A phenylalanine on one strand of our target lies in the middle of the site we want to bind. The target is a DUF4242 domain-containing protein from Trebonia, and its partner is a 93-residue minibinder. The structures and binding effects I describe, however plausible, are predictions and have not been measured.

Here is the target: MADKITYYAIIDDSSSLEHPAGVIRRIENDEREIDEVFSRNLTWEFSSLLYSAEHGDLTNDFTVITEDEATQVIERIRAESVDPE

And here is the starting binder: SIMRLLERVERLANKVFDEYLPILKPLGTRLTMTVEVEGDSVVVYITAEYEGEEFRAEVEGKEKTSDEEIVELLRMGFEYLLSKVEEARAARQ

Structure prediction before any mutation:
């Protein structure tokens, strides 16, 4: 079975669906599921954040988004992470 | 208290680190770890460096997170890094 990838917007107190704080992707296959956050290092990195939220029944800080929406957030993060000075 | 959480997470993280170091080091991998307080959480940042590539994992623990859950999440993080290193090795062979 091929990998299934679901993207989530990270929404905290200072952000919204139109301007999320970050992106998580969940990669699932027959063997396991792996969560990666798009980090300030501009790479995907393993993250326990969504797993921990789900175990605490606190999933309302994460909203499923499309791949295109995830790409837009990623490109904004890239632009914001460039050292302005 | 956050200091008790920090001590607990550091202890568990060091234990799991010691389990994975003998697996990753023979693969030509430099494994490093830092543990930081971030608000009400303690976050473990783990880096595996192989042939100039760095792979990273982050694992968060909160006061109500059990020892067993912290260890499980740490193992998931280290297994992720092992998988990334193995992929990178295969691509270079």
């Amino acid at each position: 079975m091929a990998d299934k990838i679901t993207y989530y917007a990270i929404i905290d107190d200072s952000s919204s669906l139109e301007h999320p704080a970050g992106v998580i992707r969940r990669i699932e296959n027959d063997e396991r599921e792996i969560d990666e956050v798009f980090s300030r290092n501009l790479t995907w990195e393993f993250s326990s954040l969504l797993y921990s939220a789900e175990h605490g029944d606190l999933t309302n800080d994460f909203t499923v988004i499309t791949e295109d929406e995830a790409t837009q957030v990623i490109e904004r993060i890239r632009a914001e992470s460039v050292d302005p000075e | 208290s956050i200091m008790r959480l920090l001590e607990r997470v550091e202890r568990l993280a060091n234990k799991v680190f010691d389990e994975y170091l003998p697996i990753l080091k023979p693969l030509g991998t430099r494994l490093t770890m830092t543990v930081e307080v971030e608000g009400d959480s303690v976050v473990v940042y783990i880096t595996a460096e192989y042939e100039g590539e760095e792979f990273r994992a982050e694992v968060e623990g909160k006061e109500k997170t059990s020892d067993e859950e912290i260890v499980e999440l740490l193992r998931m993080g280290f297994e992720y890094l092992l998988s990334k290193v193995e992929e990178a090795r295969a691509a270079r062979q």

That phenylalanine is F46. The binder's third strand pairs with the target backbone at F46 and S48, while its second helix lays L73, M76 and Y80 across the neighbouring surface. This design is our first running best.

We begin with Y to K at binder position 80. This variant's affinity is estimated to be far lower than that of the running best. The tyrosine rests against target I34, E36 and F46 and hydrogen-bonds to E36. With lysine, no reliable bound arrangement emerges. A flexible, charged chain probably cannot stand in for the ring, even with an acid nearby.

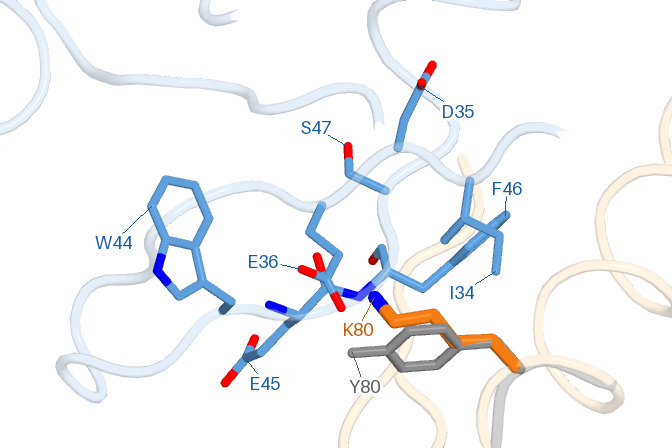
Y to K at position 80, laid onto the earlier pose, with the old side chain gray, the new one orange, and target residues including I34, E36 and F46 blue. Here and below, any dashes link polar atoms that lie close in one sampled model; the discussion ignores those that don't recur across predictions.

Next come V to N at position 59 and M to I at position 76. This variant is a weaker predicted binder. Both original side chains touch target F46, and the variant cannot be placed with confidence. Polar asparagine or a branched isoleucine in the helix could disturb that nonpolar cover, but we cannot separate their effects.

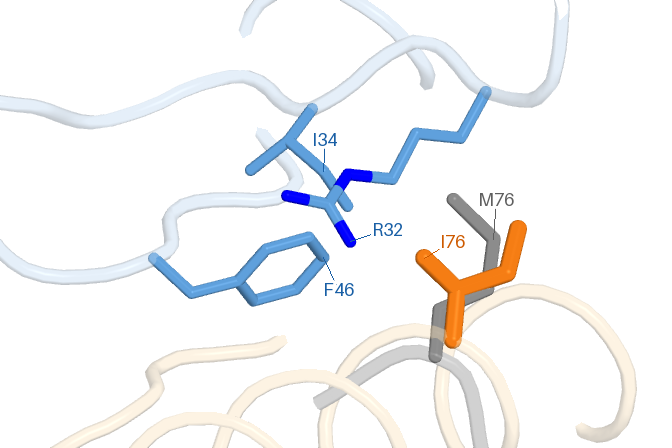
M to I at position 76, near target R32, I34 and F46.

Replacing E with H at position 60 makes a better binder, by prediction. This strand residue keeps its backbone hydrogen bond to target S48 and now also leans on S48 and L49. The ring seems to supply packing that glutamate lacks, and we carry H60 forward.

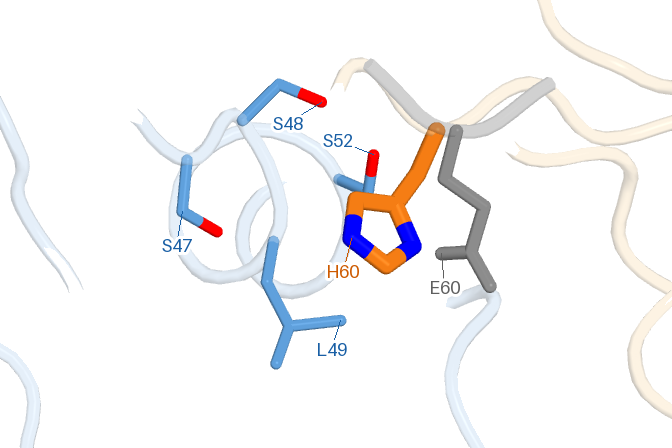
E to H at position 60, beside target S48 and L49.

With S to L at position 83, modelled binding surpasses that of the running best. Serine, on the second helix, has no lasting contact with the target, whereas leucine just grazes R32 and I34. Even that little extra nonpolar contact may help, as may leucine's preference for helices. We keep L83.

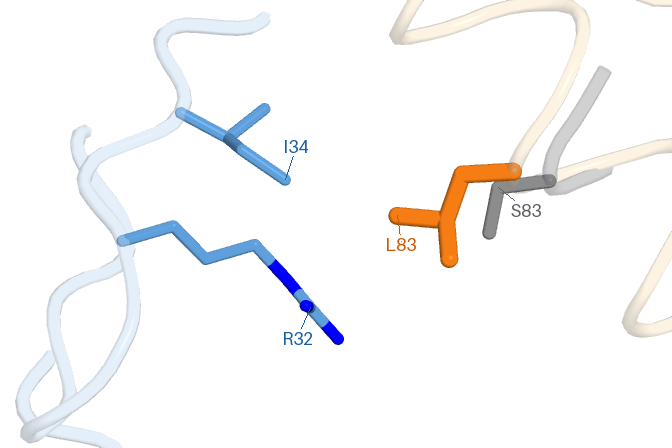
S to L at position 83, with target R32 and I34.

Now take Y to M at position 80. Estimated affinity falls far below that of the running best. In place of tyrosine's contacts with target I34, E36 and F46, we get no dependable pose. Being hydrophobic is apparently not enough here.

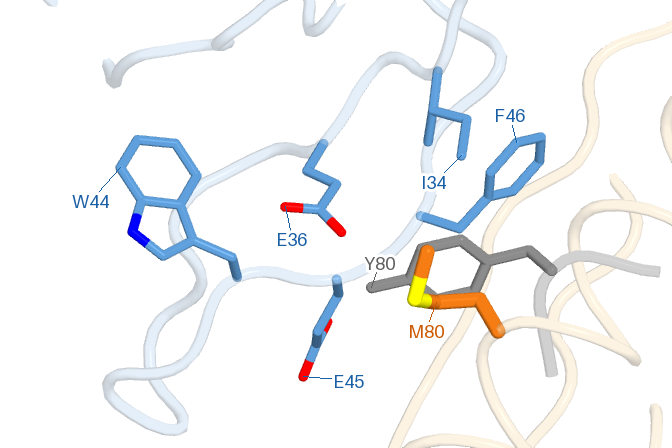
Y to M at position 80, facing target I34, E36 and F46.

The variant with E to D at position 58 is expected to bind more weakly. Glutamate sits near the like charge of target E45. Aspartate avoids that approach, preserves the backbone pairing, and touches and hydrogen-bonds to target S47. These contacts do not explain the loss.

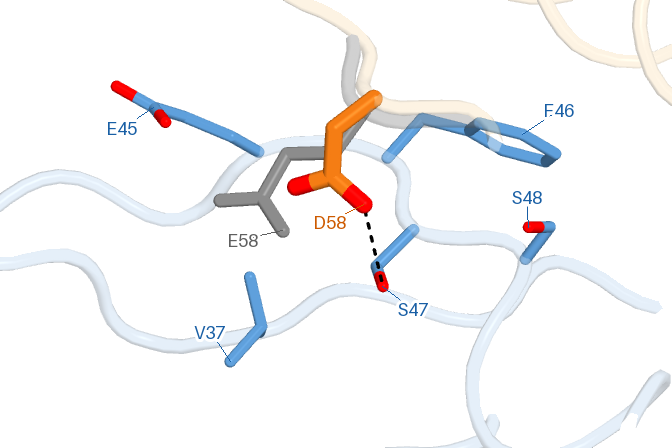
E to D at position 58, alongside target E45, F46, S47 and S48.

Together, E to Q at position 58 and T to F at position 65 make a far better predicted binder. Neutral glutamine hydrogen-bonds to target E45, plausibly relieving repulsion. In the binder's loop, phenylalanine settles against target D57, which threonine only brushed. Binder V59 also gains contact with F46, and binder K62 a hydrogen bond to T59. Neither replacement can claim the credit alone, and both join the running best.

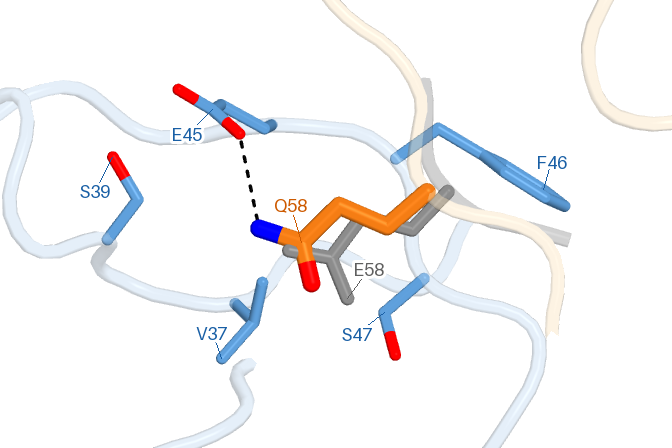
E to Q at position 58, near target E45, F46 and S47.

With H to W at position 60, computed binding trails that of the running best. Either residue touches target L49 and keeps the backbone bond to S48. Elsewhere, target D57 loses binder F65 and gains a salt bridge with binder K62. Perhaps the bulkier ring shifts the loop, though its own contacts offer no explanation.

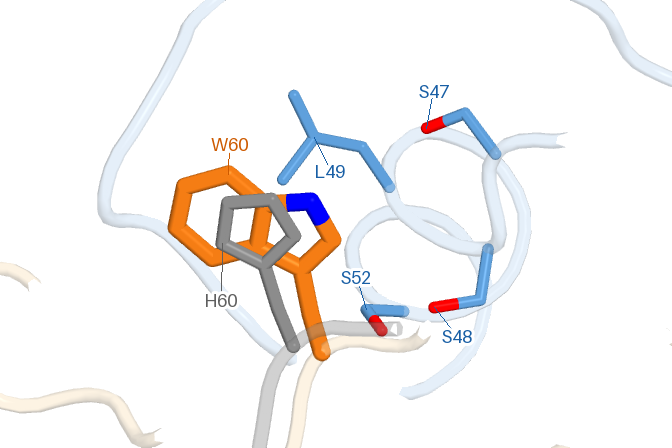
H to W at position 60, beside target S48 and L49.

For V to T at position 35, estimated affinity is close to that of the running best. Neither side chain, on the binder's first strand, holds any contact with the target, which is probably why the swap matters little. V35 stays.

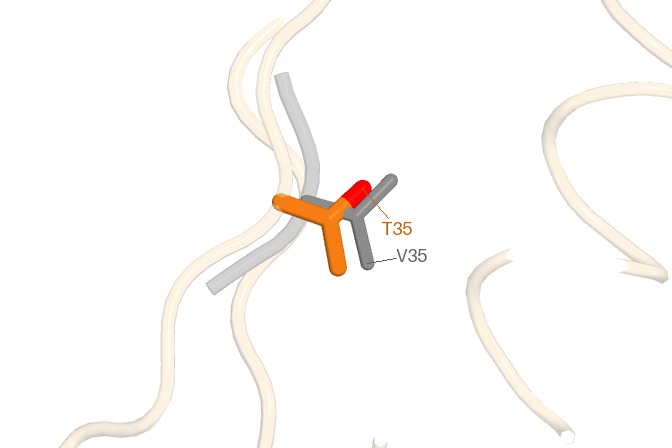
V to T at position 35, with no target residue close enough to draw.

Combine L to M at position 73 with G to A at position 77, and the variant is predicted to be about equally effective. Methionine lies against target S48 and Y51, as leucine does. Alanine meets F46 more fully than glycine, but binder V59 loses its contact with that ring. This looks like an even trade, and we keep neither replacement.

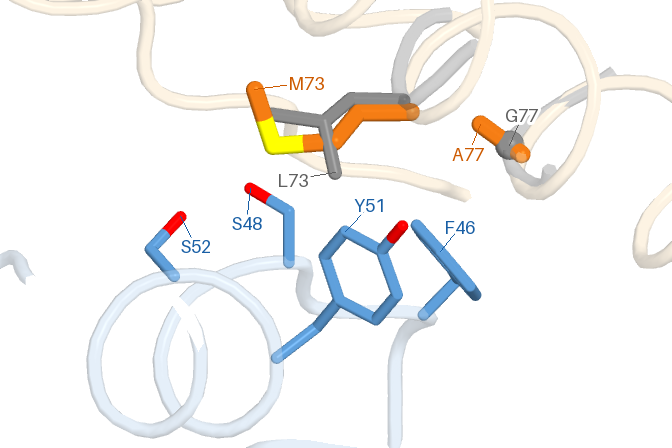
L to M at position 73 and G to A at position 77, with target F46, S48 and Y51.

Changing R to Y at position 56 and K to H at position 64 makes a far poorer binder in the prediction. Tyrosine retains the backbone pairing and contact with target E45, exchanging N41 for T43, but carries no charge. Histidine merely skims target H55, G56 and D57, where lysine formed a salt bridge to D57, and binder F65 leaves D57 too. Losing positive charge beside these acids is a plausible cause, though either replacement could dominate.

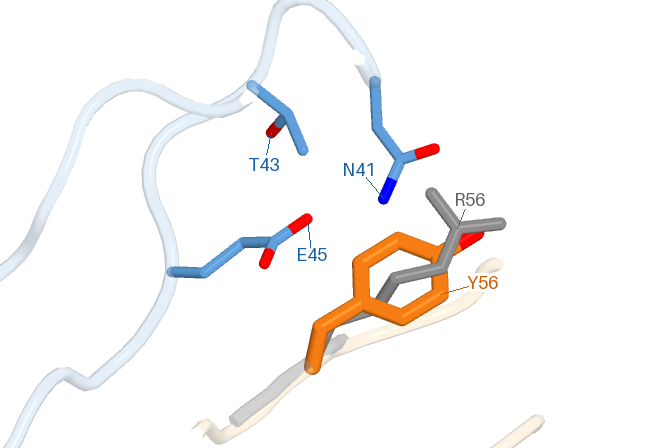
R to Y at position 56, near target N41, T43 and E45.

With K to R at position 64, modelled binding resembles that of the running best. Lysine's packing and salt bridge with target D57 give way to a hydrogen bond to the backbone of target G56. That particular bridge therefore seems replaceable, at least when the residue remains positive. We stay with K64.

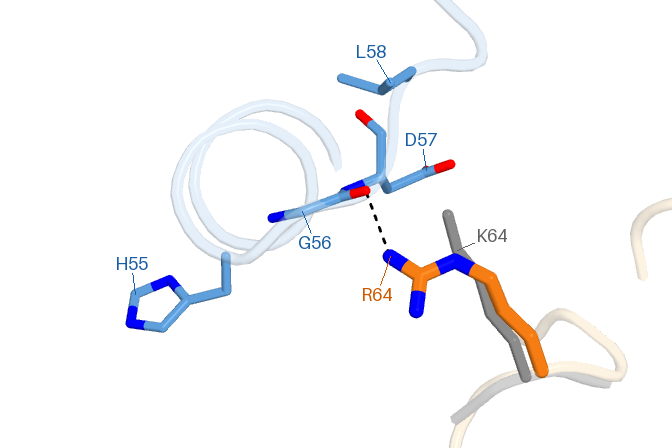
K to R at position 64, beside target G56 and D57.

For L to R at position 83, affinity is estimated to be lower than that of the running best. Leucine by now rests against target R32. Arginine does too, but brings two positive charges together, which likely costs binding. At target D57, binder F65 again loses contact while K62 forms a salt bridge.

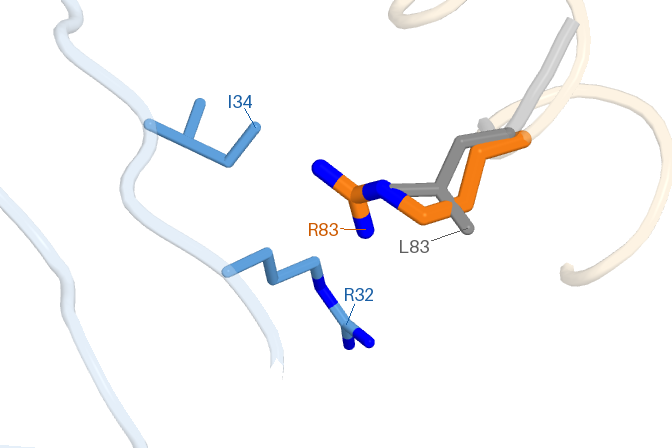
L to R at position 83, with target R32 and I34.

The variant with R to S at position 56 and Q to E at position 58 is a much weaker predicted binder. The backbone pairing survives, but serine no longer reaches target N41, and glutamate turns a hydrogen bond with target E45 into a meeting of like charges. The same exchange of F65 for K62 appears at target D57. Both replacements make the strand more negative opposite E45, which may account for their joint effect.

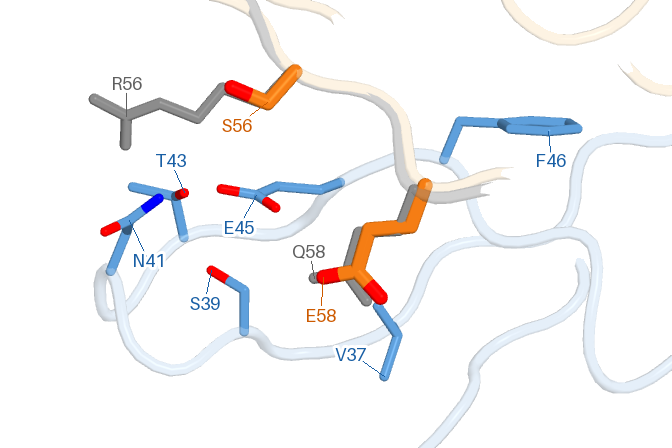
R to S at position 56 and Q to E at position 58, opposite target N41, E45 and F46.

Replacing L with H at position 73 and Y with I at position 80 is expected to make a far poorer binder. Histidine keeps the contacts with target S48 and Y51. Isoleucine still meets target I34 and F46 but loses E36, and binder V59 comes away from F46. The other variants at position 80 make me suspect the missing tyrosine, although histidine may contribute.

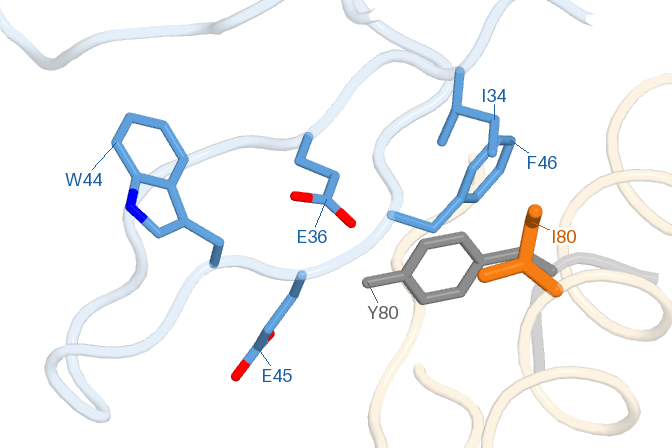
Y to I at position 80, facing target I34, E36 and F46.

With G to K at position 77, computed binding lags far behind that of the running best. Glycine lightly touches target F46, and the lysine variant yields no trustworthy pose. Since alanine is tolerated here alongside M73, I infer that there is room for a methyl group but not for a long, charged chain.

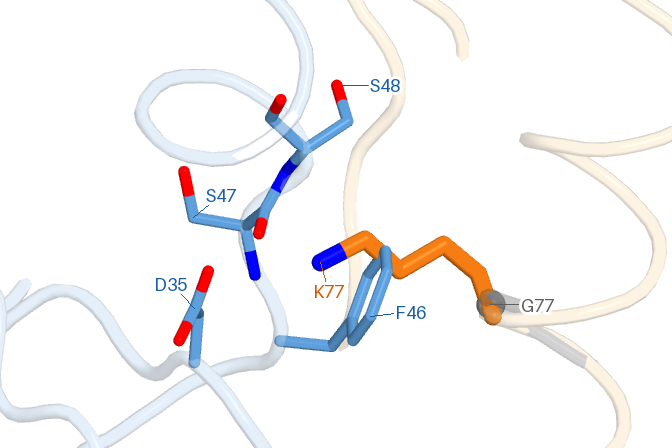
G to K at position 77, laid onto the earlier pose, near target F46, S47 and S48.

Our best design overall therefore carries Q58, H60, F65 and L83. Its interface is confidently modelled, and it is predicted to bind far better than the start.

Here is its sequence: SIMRLLERVERLANKVFDEYLPILKPLGTRLTMTVEVEGDSVVVYITAEYEGEEFRAQVHGKEKFSDEEIVELLRMGFEYLLLKVEEARAARQ

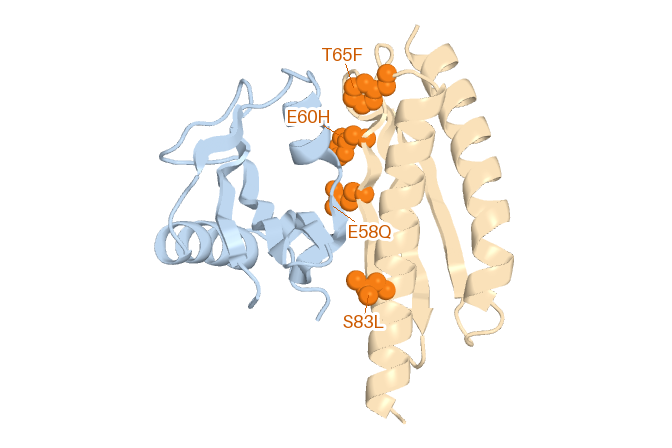
The whole final complex, with the target pale blue, the binder pale orange, and side chains that differ from the start as orange spheres.

So what does this target want? The predictions favor a binder strand, positions 56 to 60, paired with the target backbone, and a nonpolar cover for F46 from binder A57, V59 and M76. They strongly favor tyrosine at 80, which offers both a ring and a hydrogen bond to target E36. Position 77 is best kept small, while 73 appears to accept leucine or methionine.

Around that core, they favor arginine at 56 and neutral, polar glutamine at 58 opposite target E45, histidine over tryptophan at 60, and leucine at 83. Near target D57, the preferred loop has a positive side chain at 64 and phenylalanine at 65, although the evidence for 56, Q58 and F65 comes from paired replacements. What they advise against is giving up Y80, crowding or uncovering target F46, and placing like charges beside target E45 or R32.